User: The target is a UspA domain-containing protein from Halobacteria.

Target sequence: MTVLVAVKEAENSHNVLEAAETLARQFDDELEVLHVLSRDEFVNLEQTSVSETADAVDPNEVREIAASIASEIAEPVVDEFVATGAVGDAAGEIISLAKRRDARYIVIGVRKRSAVGKAVFGSTAQQVLTSVDRPTLAVPRVSETPE

Starting binder sequence: GKLPEDVTYIPPGKLPDVELEPGMVILVLKENASPERKKYFLDAVKFLRKLREEDPDFPYGAYVLIN

The predicted pose of the binder on its target:
């Protein structure tokens, strides 16, 4: 089966990826690493395209860029994984892929904004945690920068 | 199966109020999930407890059912 982990940024994904790898190894599951490009990031890619043409960016190429981002984030942290990219609403794409893979576990990062250690569940985390029908591990992201 | 004593029930709409200790991870499942998915939840709870007992640096776990 599959453990699906969603990652956003390299600098705060290390412990999220380690937790996901630990689960995947325990249950002899495939680790699948997902990166979702937002609509804003998709628009920015269109504006910064090296192409001089007026052609629209191929959605499949954007998904491949997102998969490359997932691979770049995961490669220095975990040994074996499959990288997957998507474009759109992060919560929706996480839920959709988890269903397509029949994922055993979903792993997501959540941010810590409080000096007293309280979690702040952003909109993506809240949507995933309240919508999914399978066990989901929420991991507070650890920044590479000092507190 | 029987829920472990450290599994907490959270009513709908309370999820943003869950307090995370530094280094804590939270495993979440809807209470109305299938028996198979509840088994996966309990399997992960048992594993995460074992890891914390064997490795004091492993993230502390909280295990939550929501409605």
């Amino acid at each position: 089966m599959t453990v699906l982990v969603a990652v956003k940024e390299a600098e705060n994904s290390h412990n999220v990826l380690e937790a996901a790898e630990t689960l995947a190894r325990q249950f002899d599951d495939e680790l699948e690493v997902l990166h979702v490009l937002s609509r804003d990031e998709f628009v920015n890619l269109e504006q910064t395209s090296v192409s001089e043409t007026a052609d629209a960016v191929d959605p499949n190429e954007v998904r491949e860029i997102a998969a490359s981002i997932a691979s770049e984030i995961a490669e220095p942290v975990v040994d074996e994984f499959v990288a997957t990219g998507a474009v759109g609403d992060a919560a929706g794409e996480i839920i959709s892929l988890a269903k397509r893979r029949d994922a055993r576990y979903i792993v997501i990062g959540v941010r810590k904004r409080s000096a007293v250690g309280k979690a702040v569940f952003g909109s993506t985390a809240q949507q995933v945690l309240t919508s999914v029908d399978r066990p989901t591990l929420a991991v507070p992201r650890v920044s590479e920068t000092p507190e | 199966g029987k829920l472990p004593e450290d599994v907490t029930y959270i009513p709908p709409g309370k999820l943003p109020d869950v307090e995370l200790e530094p280094g804590m991870v939270i495993l979440v499942l809807k209470e109305n999930a299938s028996p198979e998915r509840k088994k996966y939840f309990l399997d992960a709870v048992k594993f995460l407890r074992k890891l914390r007992e064997e490795d004091p640096d492993f993230p502390y776990g909280a295990y939550v059912l929501i409605n």

Every structure and outcome here is computed by a predictive model, and none rests on a binding measurement. What happens with the binder swaps L15→V and K30→Y?

Expert: The design underperforms the starting binder in silico. In its loop, V15 keeps the target's F121 and L129 but trades T130 for Q126. On the second strand, Y30 retains lysine's hydrogen bond to the target's T130 backbone and adds packing on T130 and S131. Valine's shorter reach may matter, but neither swap is isolated. The start remains the incumbent.

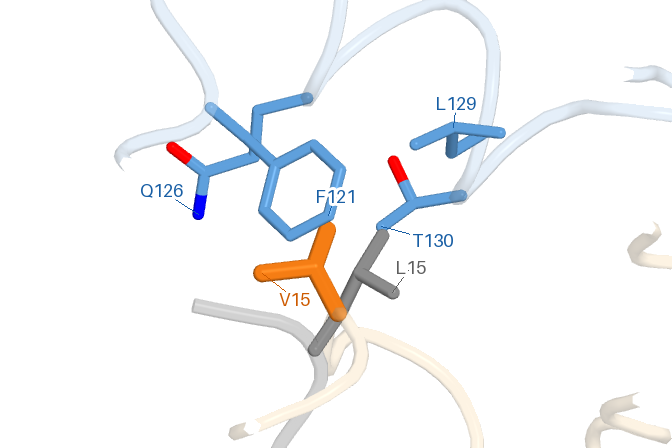
L15→V beside target F121, Q126, L129 and T130, with the old side chain gray, the new one orange and target residues blue. These views use one predicted model apiece and draw its polar contacts as dashes; the text follows the consensus of the predictions, so the two can differ.

User: What about L20→G, E21→D, K30→Y and L48→V?

Expert: This is a far poorer predicted binder. Glycine removes the loop side chain that rested on the target's A119 and P140, a plausible cost. Y30 loses the hydrogen bond to target T130 and lies against V132 and D133. Position 21 makes no lasting contact either way, and V48, in the helix, gives up a faint touch on target L137.

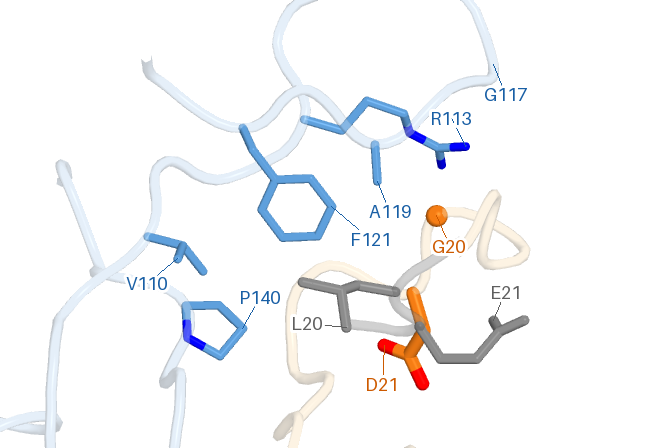
L20→G and E21→D near target G117, A119, F121 and P140.

User: And E21→Y with K30→R?

Expert: It ties the incumbent in silico, so neither swap is kept. Y21 stays clear of the target, and arginine, long and positive like lysine, preserves the hydrogen bond to the target's T130 backbone.

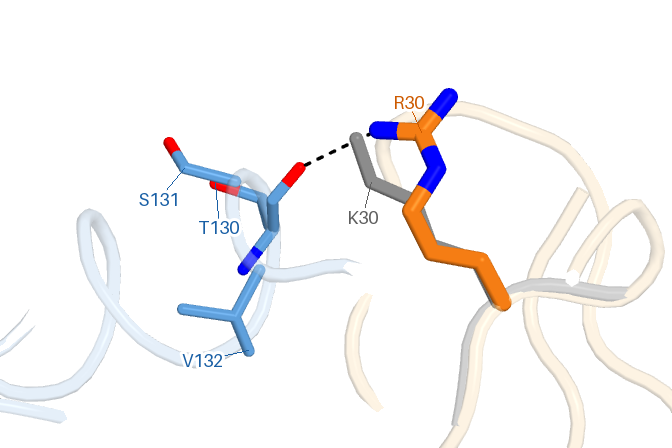
K30→R beside target T130, S131 and V132.

User: What does D17→E do?

Expert: It outperforms the start in silico and becomes the incumbent. The loop aspartate had no stable contact, whereas glutamate, one carbon longer, forms a salt bridge with target R113 and packs on V120. Nearby, binder V18 pairs backbones with target A119 and meets F121, while the L15 backbone bonds to target Q126. The gain may come from this whole loop settling.

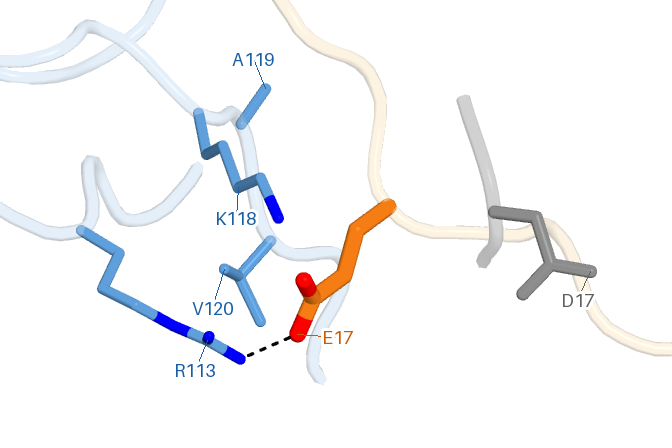
D17→E among target R113, K118, A119 and V120.

User: Suppose K14→Y comes with E17→R?

Expert: Predicted binding is about unchanged, and the incumbent stays. Y14 drops a marginal loop contact with target Q126, and R17 leaves R113 and V120. Binder E19 gains a salt bridge to target K118 and L20 pairs backbones with A119, which may compensate. The bridge to R113 looks dispensable.

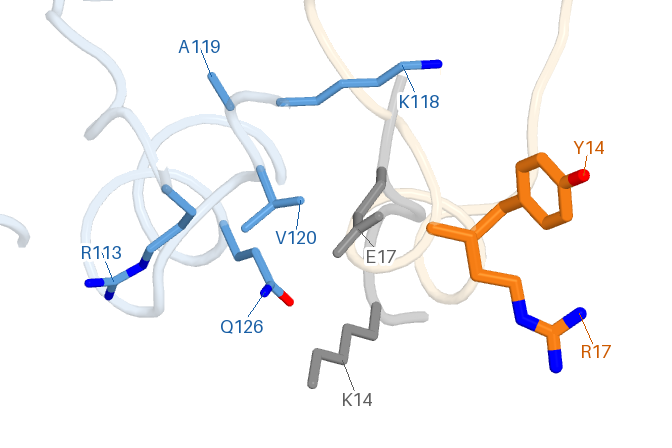
E17→R and K14→Y near target R113, V120 and Q126.

User: How do E17→F and R37→L fare?

Expert: They underperform in silico by a wide margin. F17 loses the target's R113 and V120. In the helix, R37 had salt bridges to target D102 and D133 and a hydrogen bond to the D133 backbone, while leucine merely leans on D133. Since losing the contacts at 17 was just tolerated, removing the positive charge from this acidic patch is the likelier cause.

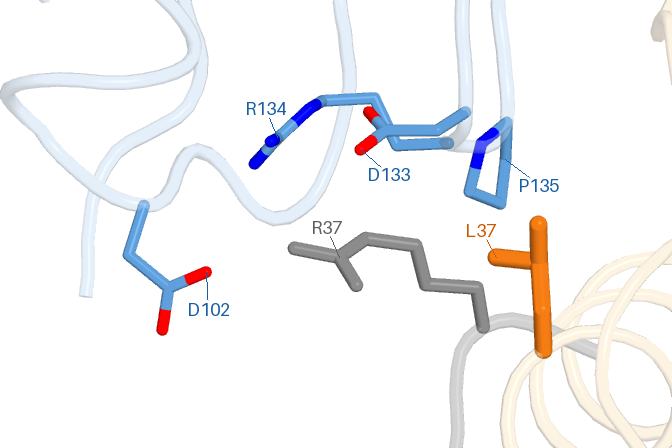
R37→L beside target D102, D133, R134 and P135.

User: What of K14→R, E17→K, V25→K and L29→F?

Expert: The result is a much poorer predicted binder, with no reliable placement on the target. On the second strand, V25 had rested on target L137 and V139, and L29 on R134 and P135. A charge at the former or a bulky ring at the latter could disturb that fit, and the loop swaps add positive charge near a basic stretch of the target. Their effects cannot be separated.

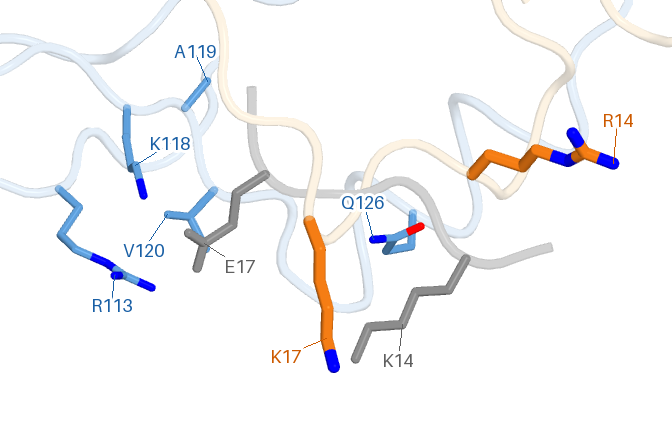
E17→K and K14→R, laid onto the incumbent's pose, near target R113, K118, V120 and Q126.

User: And V25→I alone?

Expert: It is level with the incumbent in silico and is not adopted. Isoleucine covers the same hydrophobic target residues, L137 and V139. Binder E17 loses its contacts without apparent cost.

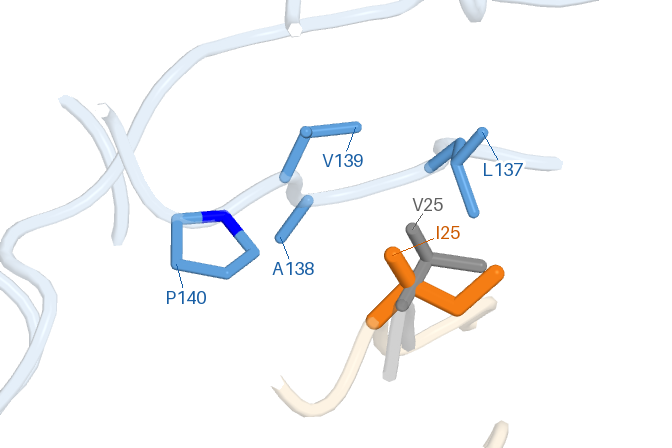
V25→I beside target L137 and V139.

User: What happens with I26→K, K30→V, Y40→D and I66→A?

Expert: The design underperforms badly in silico, and its pose is too uncertain to read. Strand residue I26 had paired backbones with target A138 and packed on F121, a setting likely to disfavor lysine. K30 had only grazed the target, helix residue Y40 lay against target M1, R104, Y105 and P135, and loop residue I66 against L129 and T130. No single swap can be blamed.

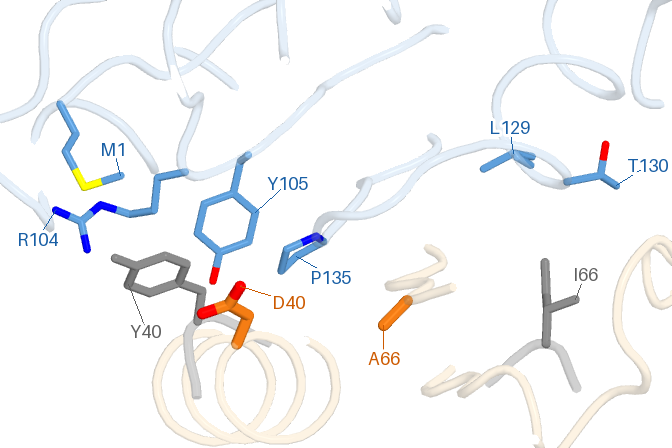
Y40→D and I66→A with target R104, Y105, P135, L129 and T130.

User: How about L20→M with A44→E?

Expert: That gives a poorer predicted binder, with a shifted pose. M20 keeps the target's A119 and P140 and reaches F121 and A138, but loses the backbone bond to G117. In the helix, A44's packing on target Y105 becomes a hydrogen bond from glutamate. A larger, charged residue may crowd that spot, though either swap could drive the shift.

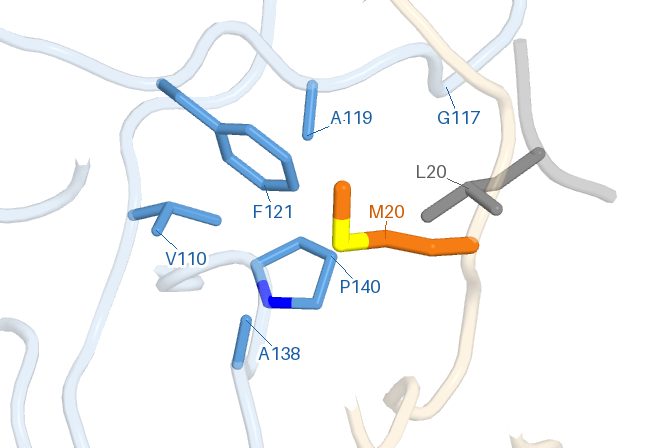
L20→M among target G117, A119, F121, A138 and P140.

User: What does E17→L do?

Expert: Predicted binding holds steady, so E17 stays. Leucine contacts neither R113 nor V120 on the target, which suggests that the salt bridge alone does not explain glutamate's advantage over aspartate.

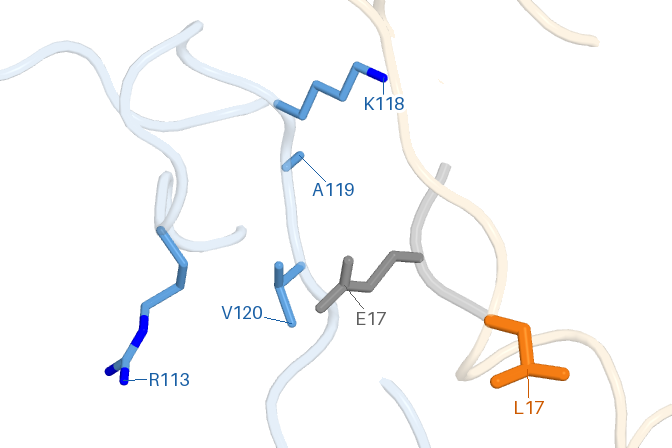
E17→L near target R113 and V120.

User: And L20→I, V25→I, Y40→D and F47→Y together?

Expert: They match the incumbent in silico and are not kept. I20 holds the target's A119 and P140, adds F121 and moves its backbone bond from G117 to A119. I25 packs as valine did. D40 loses target M1 but gains a salt bridge to R104. Further along the helix, Y47 keeps target T22 and Q26 but loses L23.

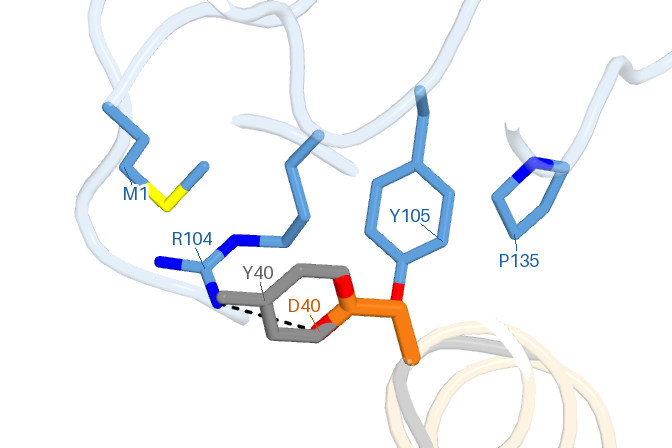
Y40→D beside target M1, R104, Y105 and P135.

User: What about V25→L?

Expert: It is neither a better nor a poorer predicted binder, and valine stays. Leucine also sits on target L137 and V139, so this strand position seems to accept any of these branched hydrophobic side chains.

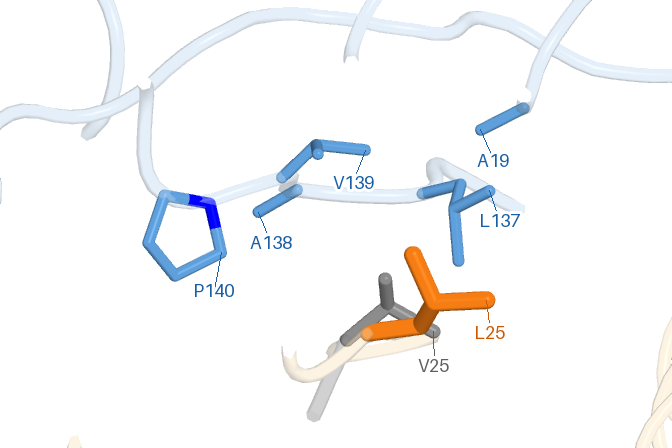
V25→L beside target L137 and V139.

User: And G13→S?

Expert: The design performs about the same in silico, leaving the incumbent in place. This loop glycine only brushed target T130, and serine makes no lasting contact, so the position appears peripheral.

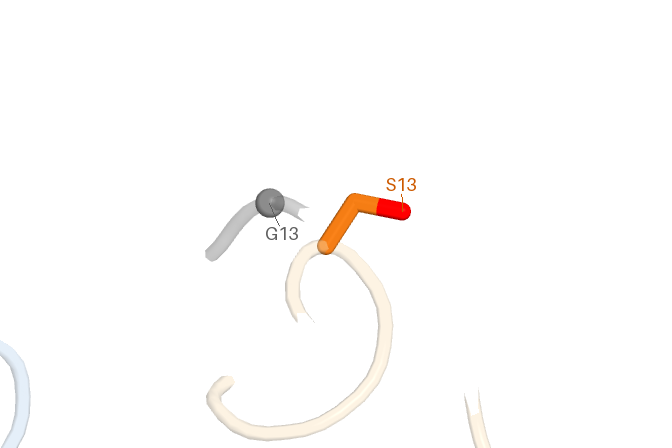
G13→S, with no target residue close enough to draw.

User: How do V25→I, Y40→D, F47→Y and P59→A fare?

Expert: This is a better predicted binder, and all four swaps enter the incumbent. D40 offers a negative charge to target R104 while keeping its backbone bond to Y105. Y47 keeps the target's T22, L23 and Q26 and adds F27, and I25 stays on L137 and V139. Position 59, in the third strand, is off the interface. The three shared swaps only tied when accompanied by L20→I, so keeping leucine, gaining A59 or both may matter.

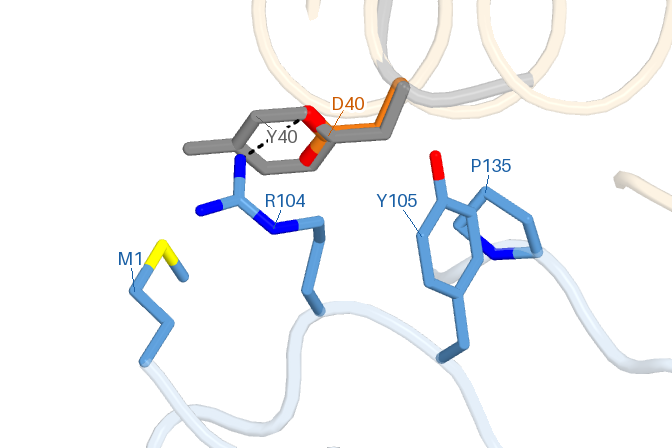
Y40→D with target M1, R104, Y105 and P135.

User: What does A62→L do?

Expert: It underperforms sharply in silico. Neither residue at this third-strand position contacts the target, and although binder Y47 loses target F27, the contacts hardly explain so large a drop. Leucine may be too bulky for the binder's own fold.

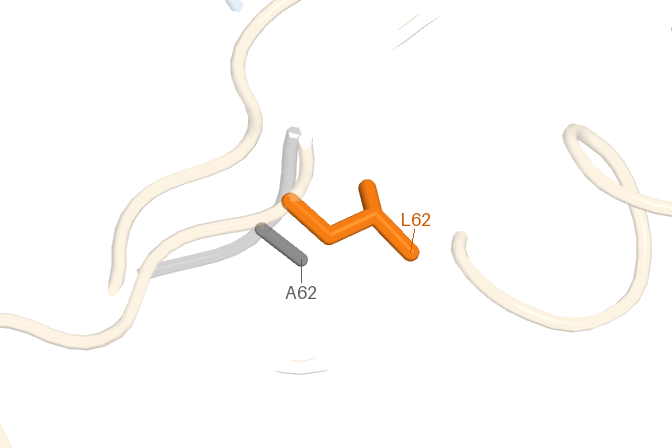
A62→L, with no target residue near enough to show.

User: What about N32→D with I66→A?

Expert: The pair outperforms the incumbent in silico and is carried forward. Neither loop position holds the target before or after, as I66 has already lost its earlier contacts. Elsewhere, binder L15 gains target Q126, V18 pairs backbones with A119 and L20 reaches K112, while I25 loses V139. Any benefit is probably indirect and cannot be assigned to one swap.

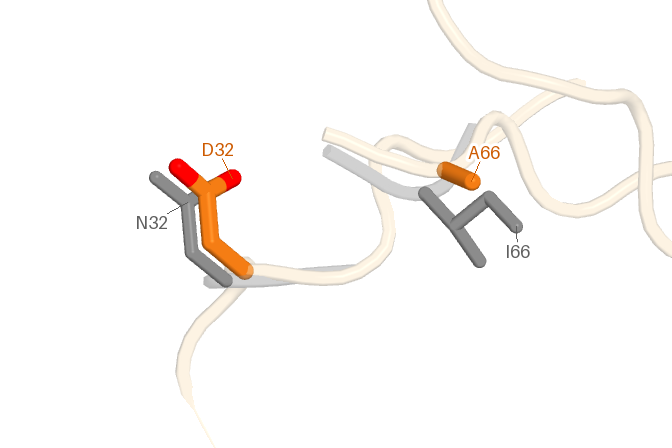
N32→D and I66→A, with no target residue close enough to draw.

User: And L20→A, M24→E, I26→K and K30→R?

Expert: They make a far poorer predicted binder, with no dependable pose. Alanine shortens the loop side chain that lay on target K112, K118, A119 and P140, and lysine puts a charge where I26 packed on A138. Those are the likelier causes, since loop residue M24 only skimmed the target and R30 was tolerated earlier.

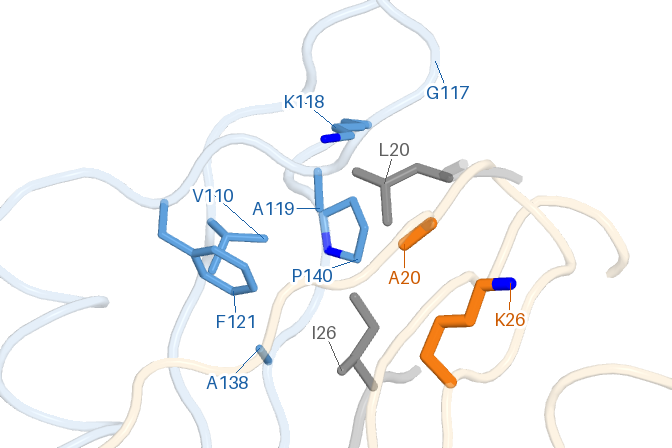
L20→A and I26→K among target K118, A119, A138 and P140.

User: What does L27→I do?

Expert: It draws even with the incumbent in silico, so leucine stays. On the second strand, isoleucine keeps target L137 and adds P135, while binder Y47 loses target F27. Either hydrophobic shape seems to fit.

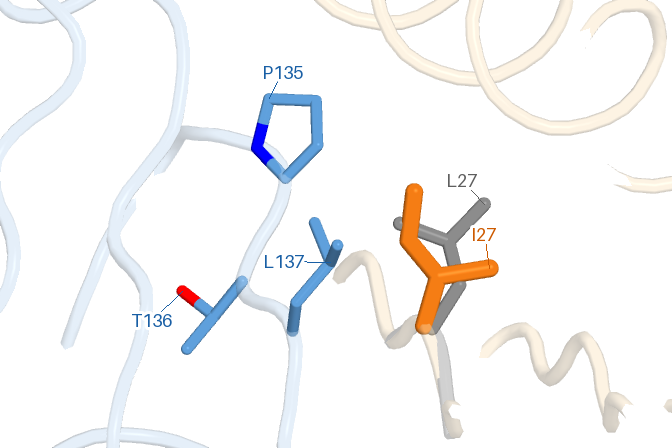
L27→I beside target P135, T136 and L137.

User: Which design is best overall, and what does this target want?

Expert: The best carries D17→E, V25→I, N32→D, Y40→D, F47→Y, P59→A and I66→A. It is a far better predicted binder than the start, with a confidently modelled interface.

Its sequence is: GKLPEDVTYIPPGKLPEVELEPGMIILVLKEDASPERKKDFLDAVKYLRKLREEDPDFAYGAYVLAN

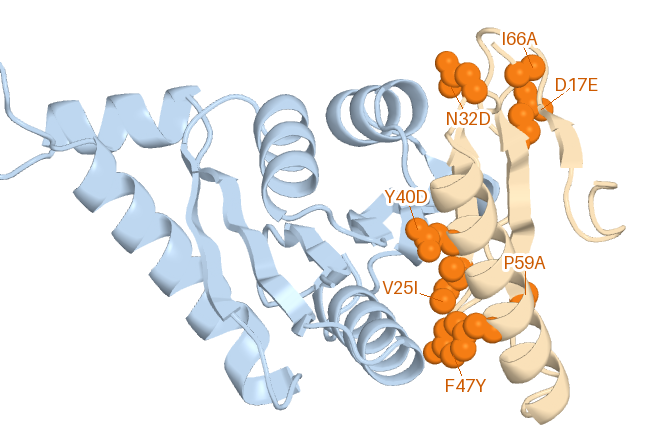
The final complex, with the target pale blue, the binder pale orange and side chains that differ from the start as orange spheres.

The predictions favor a binder strand running along the target's strand, with I26 and V28 pairing backbones with target A138 and T136. Hydrophobic side chains suit binder positions 25 to 29, and lysine or arginine at 30 can bond to the target's T130 backbone. In the preceding loop, they favor leucine at 15 against target F121 and L129, and a sizeable branched hydrophobe at 20 against A119 and P140. Glutamate beats aspartate at 17, though its salt bridge is optional.

On the binder's helix, the favored arrangement has positive R37 facing target D102, negative D40 facing R104, F41 on P135, small A44 against Y105 and an aromatic ring at 47 on T22, L23, Q26 and F27.

The predictions argue against leucine at binder position 62, even though it is off the interface. Less certainly, because these swaps came in groups, they disfavor shrinking 15 or 20, putting a charge at 25, 26 or 44, and removing the charge at 37.